Antibody Fv mutations against a Verrucomicrobiota amino acid decarboxylase

Target sequence (possibly a single domain of the enzyme): MDYGIQLGRRFRALKAWVIWRSLGRQGIMARLREQIRLANLLADWIKTDNRFELAARVSMGVVCFRFVGANEKKLDNLNSELVEQINASGRAYLTQTKLRGRTVMRVGFGNVLTTEGHVRKVWQIIQETASKL

Starting Fv: VH: EVQLQESGPSLVKPSQTLSLTCSVTGDSITSSRWSWIRKFPGNKLEYMGYIDVVESTSYHPSLKSRISITRDTSKNQYYLQLNSVTTEDTATYYCARRLNEYWGQGTSVTVSS VL: DIVLTQSPATLSVTPGDSVSLSCRASQSVIKYLHWYQQKSHESPRLLIKYATELESGIPSRFSGSGSGTDFTLSINSVETEDFGMYFCQQLAGIRYTFGGGTKLEIK

In silico complex, binder last:
Amino acid sequence: MDYGIQLGRRFRALKAWVIWRSLGRQGIMARLREQIRLANLLADWIKTDNRFELAARVSMGVVCFRFVGANEKKLDNLNSELVEQINASGRAYLTQTKLRGRTVMRVGFGNVLTTEGHVRKVWQIIQETASKL
Amino acid sequence: EVQLQESGPSLVKPSQTLSLTCSVTGDSITSSRWSWIRKFPGNKLEYMGYIDVVESTSYHPSLKSRISITRDTSKNQYYLQLNSVTTEDTATYYCARRLNEYWGQGTSVTVSS
Amino acid sequence: DIVLTQSPATLSVTPGDSVSLSCRASQSVIKYLHWYQQKSHESPRLLIKYATELESGIPSRFSGSGSGTDFTLSINSVETEDFGMYFCQQLAGIRYTFGGGTKLEIK
């Protein structure tokens, strides 16, 4: 991106166009960088709680992880139940999927998870709900 | 049945690097979390860290500057590297799966001049 | 870190006695506590997982109870093969920690 801006020296119509496109691009890239940063922050917190494990590398602002704080034979049902309870609370939204035959939880970063405070609240809700299992 | 077996030197000099191997049979190294744990003289156990399904690692903070856990999927092995050892690192070292339901037999390592 | 305090440090009993081993946590670990047995020159053996769940292949004379901060491993009618070290481990905190152990020895 050309921060130098200079198609033309001054803020005339053409220069305004170029600047406007550049600022839009910068804004989009900044949002994507922040979504990736927030995804990695959640992944770091997950790695520090032994009741959970990452199920895939963080990619494209998505975190996949699994609750593992119970007997292996119970884990698929518990992960589904955890997603359902968290979503029913209305305080966070997770999805579930199968990865290598195992039920895992999925968090996508976007309109809902836009601040570090939101991510921290979601992680707290996940931890609190897991403690009730 | 999952089996784990530690191997490596029994004697390491201070300031050197301790390198241990855990060989795993009965499970794929890529389908679970794998840990290193050590037992000091006097029966104190310390959880050192793990490597997970996606090769992310988590380490005990007191070891974080000198520990490395890696794996080799073609050999179905994972490894401990502990740099700059002192006599306080003398211990029996164990590898273990996931939530420590399977342990290796342990390998005794002495750090001494 | 969550500190686990095991008591007593040593428990001397005769085969046939029933015993209880204590593990207390410095903060709640809910039910995320495991019990291990370790005999001389052997690796730790998981006995009880998640405070109360008996591991497959472990004799029913072993049982676990408790939640939060206070946990007990009970052995009903100790057998000669039960002598050795017993450790608790918590899995609730950022880092796993172990208790200092209880030695079960023949009187």

The site centred on the target's stretch from Lys47 to Arg57, which ran from a helix end through a loop and a short strand into another loop. Beside it lay the Val68 to Asn71 loop, helical Glu72 and Lys74, Arg102 on a strand, and the C-terminus. Antibody residues carry H: for the heavy chain or L: for the light chain and are numbered sequentially along each chain; unprefixed residues belong to the target. All structures and binding effects came from computation, not from experiment.

1. The first design changed H:Ser56 to Pro in CDR-H2 and L:Tyr96 to His in CDR-L3. The serine had packed against Lys47 and the tyrosine against Asn50. Predicted affinity was lower than for the starting sequence, and the complex could not be modelled reliably. Proline may have strained its loop, or the smaller histidine may have covered Asn50 less well.

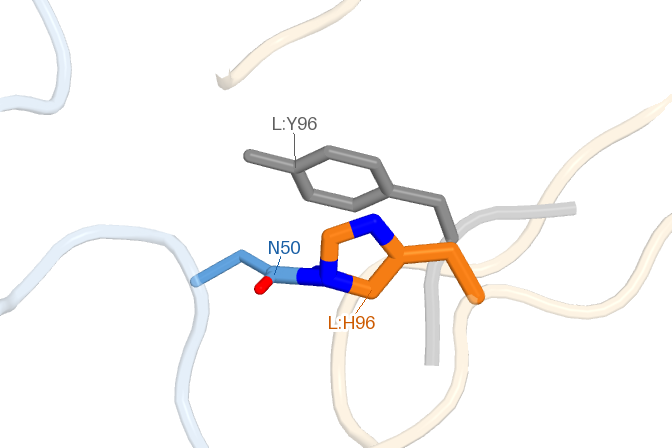
L:Tyr96 to His near Asn50, with the old side chain in gray, the new one in orange and target residues in blue. Here and below, any dashes link polar atoms that lie close in one sampled model; a bond that most other predictions lack is treated as absent in the text.

2. H:Val54 to Ala was paired with L:Gly93 to Ser. The valine had rested on Leu54, Ala56 and Arg57, with a backbone hydrogen bond to Arg57, while the glycine had only grazed Asn50. The predicted effect was negative. No dependable binding geometry emerged; less hydrophobic packing in CDR-H2 was a plausible cause, though the serine could not be excluded.

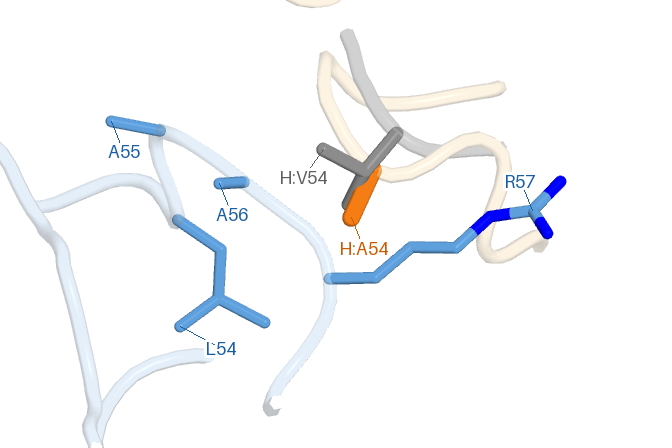
H:Val54 to Ala beside Leu54, Ala55, Ala56 and Arg57.

3. The single mutation H:Arg33 to Thr replaced a CDR-H1 side chain that had hydrogen-bonded to the backbone of Asn50 and Phe52. It was expected to reduce affinity. Although the variant's placement was uncertain, threonine was probably too short to reach the carbonyl oxygens that arginine could serve.

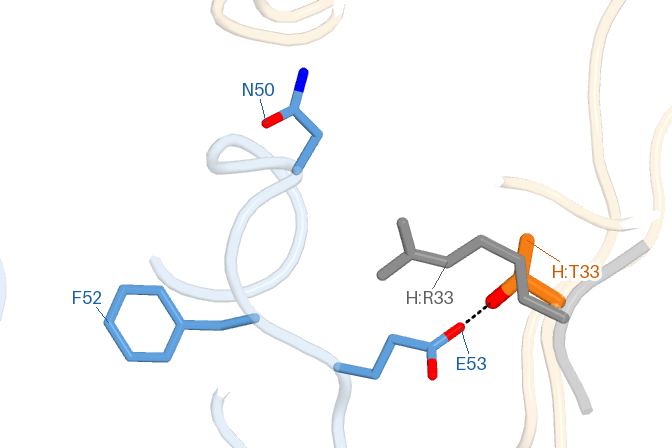
H:Arg33 to Thr with Asn50, Phe52 and Glu53.

4. This design combined H:Arg33 to Tyr with two CDR-H3 mutations, H:Arg98 to Val and H:Leu99 to Tyr. H:Arg33 had bonded to the target backbone, H:Arg98 had bonded to the Val68 backbone and formed a salt bridge with Glu72, and H:Leu99 had brushed Asn50 and Val68. Predicted affinity fell, and the model gave no trustworthy contacts. Removing both arginines may have cost too many polar bonds, but the three effects could not be separated.

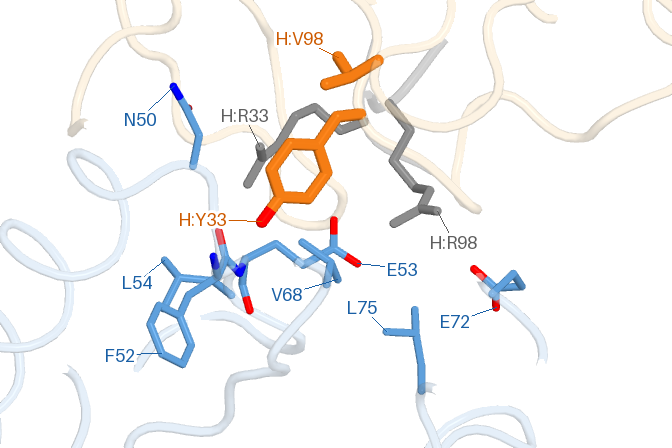
H:Arg33 to Tyr and H:Arg98 to Val, overlaid on the parent pose near Asn50, Phe52, Val68 and Glu72.

5. H:Arg33 to Tyr was tried again, now with H:Ser56 to Leu and L:Tyr32 to Arg. The original residues had contacted, respectively, the Asn50 and Phe52 backbone, Lys47, and Arg51 and Gly69. Together the mutations were expected to reduce affinity. The binding mode was unresolved, so lost hydrogen bonds and an added positive charge near Arg51 remained only possible explanations.

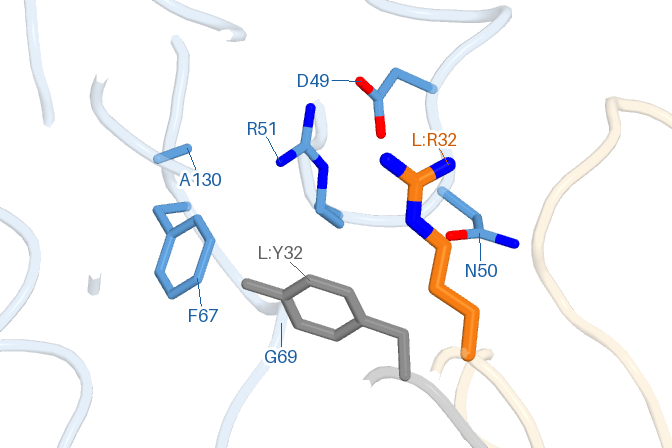
L:Tyr32 to Arg among Asp49, Asn50, Arg51 and Gly69.

6. Two neighbours in CDR-H2 changed, H:Ser56 to Arg and H:Thr57 to Gly. The serine had packed on Lys47, which the threonine had touched lightly. For this pair the predicted effect was negative, and the Fv could not be placed with confidence. Arginine may have been repelled by the lysine, and glycine may have loosened the loop.

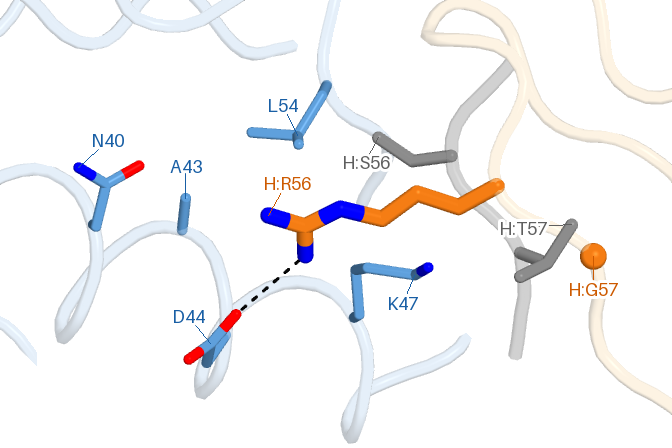
H:Ser56 to Arg and H:Thr57 to Gly near Asp44, Lys47 and Leu54.

7. In CDR-L1, L:Lys31 to Phe altered a residue that had made only marginal contact with the terminal Leu133. Predicted affinity was lower. No reliable complex was obtained, and so faint an original contact did not explain the loss.

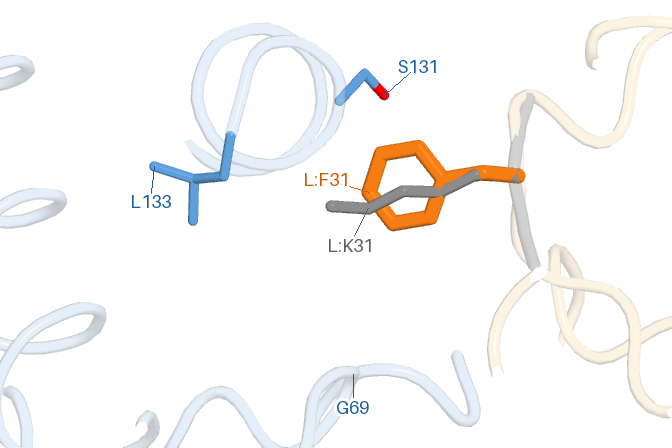
L:Lys31 to Phe, overlaid on the parent pose with Gly69, Ser131 and Leu133.

8. The CDR-L3 mutations L:Leu91 to Ala and L:Ala92 to Leu exchanged two adjacent side chains. L:Leu91 had skimmed Asn50 and Arg51, whereas L:Ala92 had made no lasting contact. The exchange was expected to enhance affinity, and it became the parent sequence. L:Ala91 still grazed Asn50, and L:Leu92 now packed on Arg51. The bulk had apparently moved to where it could lie along the arginine's aliphatic stem, although neither mutation was tested alone.

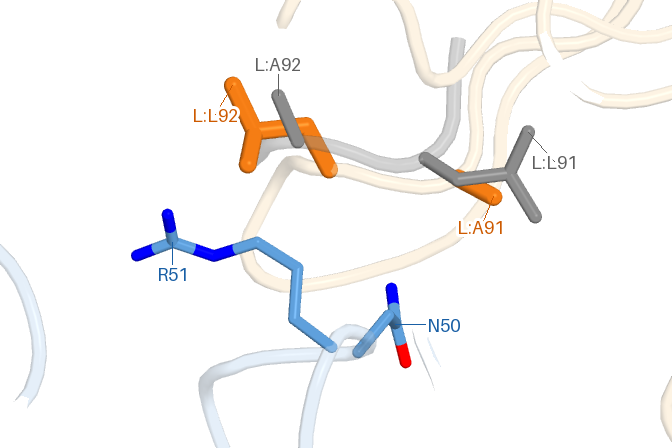
L:Leu91 to Ala and L:Ala92 to Leu beside Asn50 and Arg51.

9. L:Tyr32 to Arg was next made by itself, replacing the ring that had lain against Arg51 and Gly69. Predicted affinity was lower than for the new parent sequence. The arginine formed a salt bridge with Asp49 but sat close to the like charge of Arg51, and the Fv shifted. The heavy chain gained contacts with Glu53, Ala55 and Arg102, while L:Tyr50 lost its packing and hydrogen bond at Ala70 and L:Leu92 left Arg51. Repulsion and lost packing seemed to outweigh the gains.

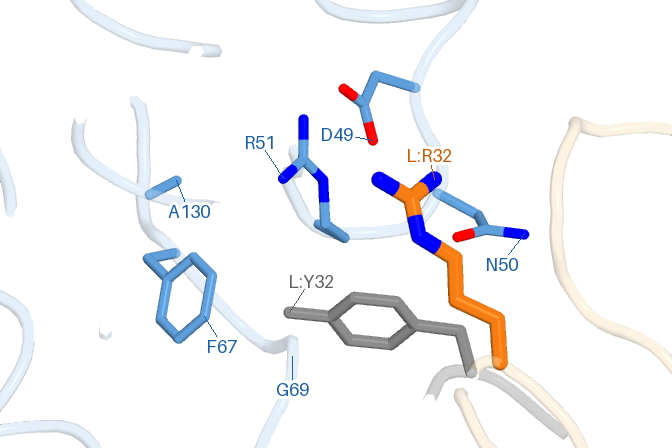
L:Tyr32 to Arg with Asp49, Arg51, Phe67 and Gly69.

10. H:Arg33 to Asp was combined with H:Tyr50 to Gln. In the parent sequence, the arginine had hydrogen-bonded to Asn50 and the CDR-H2 tyrosine had just reached Lys47. The predicted effect was strongly negative, with no credible bound arrangement. Aspartate, short and negatively charged, was unlikely to replace arginine as a hydrogen-bond donor, though the glutamine may also have contributed.

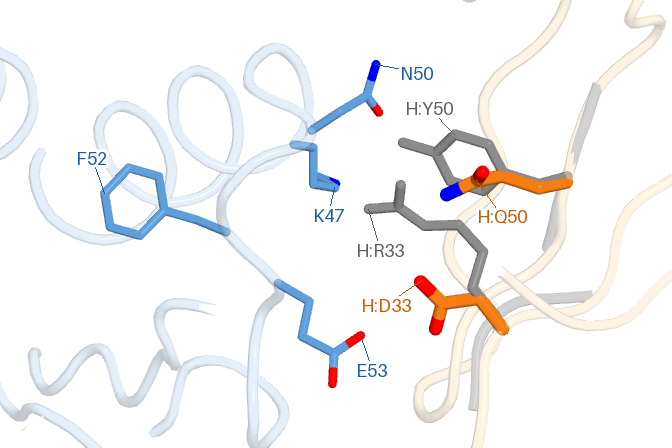
H:Arg33 to Asp and H:Tyr50 to Gln, overlaid on the parent pose with Lys47, Asn50, Phe52 and Glu53.

11. L:Gly93 to Ile added a branched side chain where the glycine backbone had hydrogen-bonded to Asn50. Predicted affinity was higher, and the mutation was carried forward. The isoleucine itself made only light contact with Thr48 and Asn50. Around it, however, L:Ala91 gained a backbone hydrogen bond to Asn50, L:Ile94 paired backbone to backbone with Thr48, and L:Ile30 packed on Ser131, while H:Val54 lost contact with Leu54. The benefit was probably indirect, through a better-fitting CDR-L3 conformation.

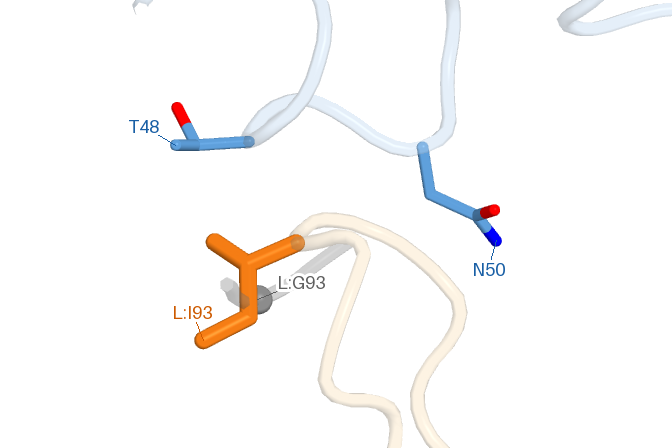
L:Gly93 to Ile next to Thr48 and Asn50.

12. This design made three mutations: H:Glu55 to Gly, L:Ile94 to Ser and L:Tyr96 to Leu. The glutamate had formed a salt bridge with Arg57. The isoleucine had packed on Lys47, Thr48 and Asn50 besides its backbone bond to Thr48, and the tyrosine now only brushed Asn50. The combination was expected to enhance affinity and became the parent sequence. L:Ser94 stayed paired with Thr48 and added hydrogen bonds to the Lys47 and Asn50 backbone, L:Leu96 packed on Asn50, and H:Val54 returned to Leu54. H:Gly55 made no stable contact, and the H:Tyr50 bond to Lys47 and the L:Ile30 contact with Ser131 were lost. A closer CDR-L3 fit may have outweighed the missing salt bridge, but no one mutation could be credited.

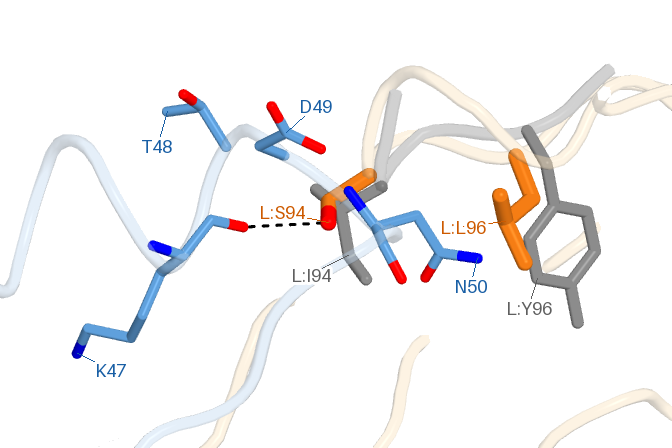
L:Ile94 to Ser and L:Tyr96 to Leu along Lys47, Thr48, Asp49 and Asn50.

13. H:Ser58 to Leu changed a CDR-H2 residue that had had no persistent contact with the target. The predicted effect was positive, so the leucine was kept. It packed on Lys47, probably covering the hydrocarbon part of that side chain. H:Tyr50 regained its bond to the Lys47 backbone, the H:Thr57 backbone bonded to Lys47, and L:Ser94 reached the Asp49 backbone, suggesting that both chains had settled around the helix end.

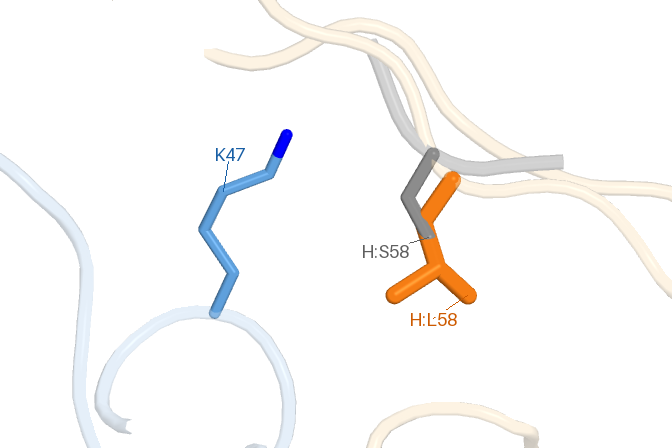
H:Ser58 to Leu beside Lys47.

14. L:Ser94 to Asp replaced a residue that had packed on Thr48 and hydrogen-bonded to the backbone of every residue from Lys47 to Asn50. It was expected to reduce affinity and was not kept. Aspartate preserved the packing and backbone pairing with Thr48 but lost the other bonds, and H:Thr57 lost its bond to Lys47. A new salt bridge between L:Glu53 and Lys74 did not compensate. Unlike a hydroxyl, the carboxylate could not donate hydrogen bonds, and the carbonyls at the helix end likely repelled it.

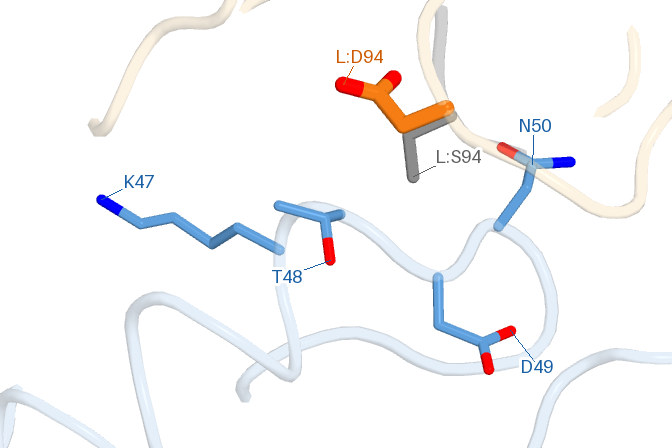
L:Ser94 to Asp with Lys47, Thr48, Asp49 and Asn50.

15. H:Arg98 to Phe put an aromatic ring in place of the side chain that had bonded to the Val68 backbone and paired with Glu72. Predicted affinity was essentially unchanged, and the parent sequence was retained. Phenylalanine packed on Val68, which apparently made up for the two lost polar interactions.

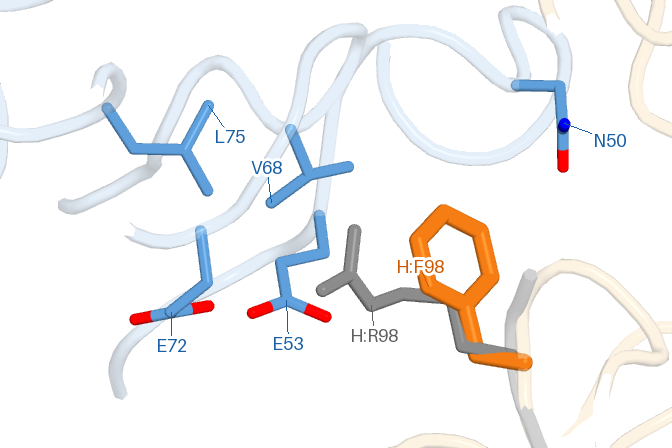
H:Arg98 to Phe near Val68, Glu72 and Leu75.

Design 13 was the best overall, with a confidently modelled interface and a much higher predicted affinity than the starting Fv. It carried H:Gly55, H:Leu58, L:Ala91, L:Leu92, L:Ile93, L:Ser94 and L:Leu96.

Final Fv: VH: EVQLQESGPSLVKPSQTLSLTCSVTGDSITSSRWSWIRKFPGNKLEYMGYIDVVGSTLYHPSLKSRISITRDTSKNQYYLQLNSVTTEDTATYYCARRLNEYWGQGTSVTVSS VL: DIVLTQSPATLSVTPGDSVSLSCRASQSVIKYLHWYQQKSHESPRLLIKYATELESGIPSRFSGSGSGTDFTLSINSVETEDFGMYFCQQALISRLTFGGGTKLEIK

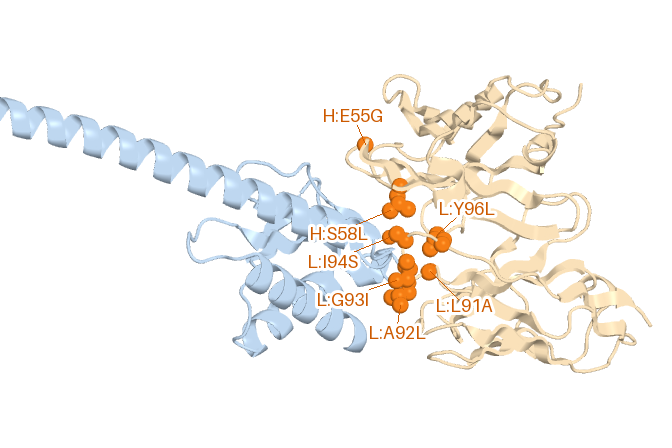
The final complex, with the target in pale blue, the Fv in pale orange and side chains that differ from the start as orange spheres.

The predictions favored, above all, a close fit to the target from Lys47 to Arg51. Its exposed backbone suited a small hydroxyl donor, L:Ser94, and a long donor, H:Arg33, supported by H:Tyr50 and the CDR-L3 main chain. Its side chains suited nonpolar cover: H:Leu58 on Lys47, L:Leu96 on Asn50, and L:Leu92 and L:Tyr32 on Arg51. L:Ala91 and L:Ile93 appeared to help shape that loop. At the edges, the preferred model kept hydrophobic H:Val54 on Leu54 to Ala56 and aromatic L:Tyr50 on Gly69 and Ala70. Either arginine or phenylalanine served at H:98, and the H:Glu55 salt bridge could be given up, at least alongside other mutations.

The predictions disfavored a carboxylate at L:94, a positive charge at L:32 beside Arg51, and phenylalanine in place of L:Lys31, which bonded to the Leu133 backbone in the final model. Every design that replaced H:Arg33 or H:Ser56 also had lower predicted affinity, although the serine was never changed alone. Overall, hydrogen bonds to the target backbone and well-placed packing were favored over additional salt bridges.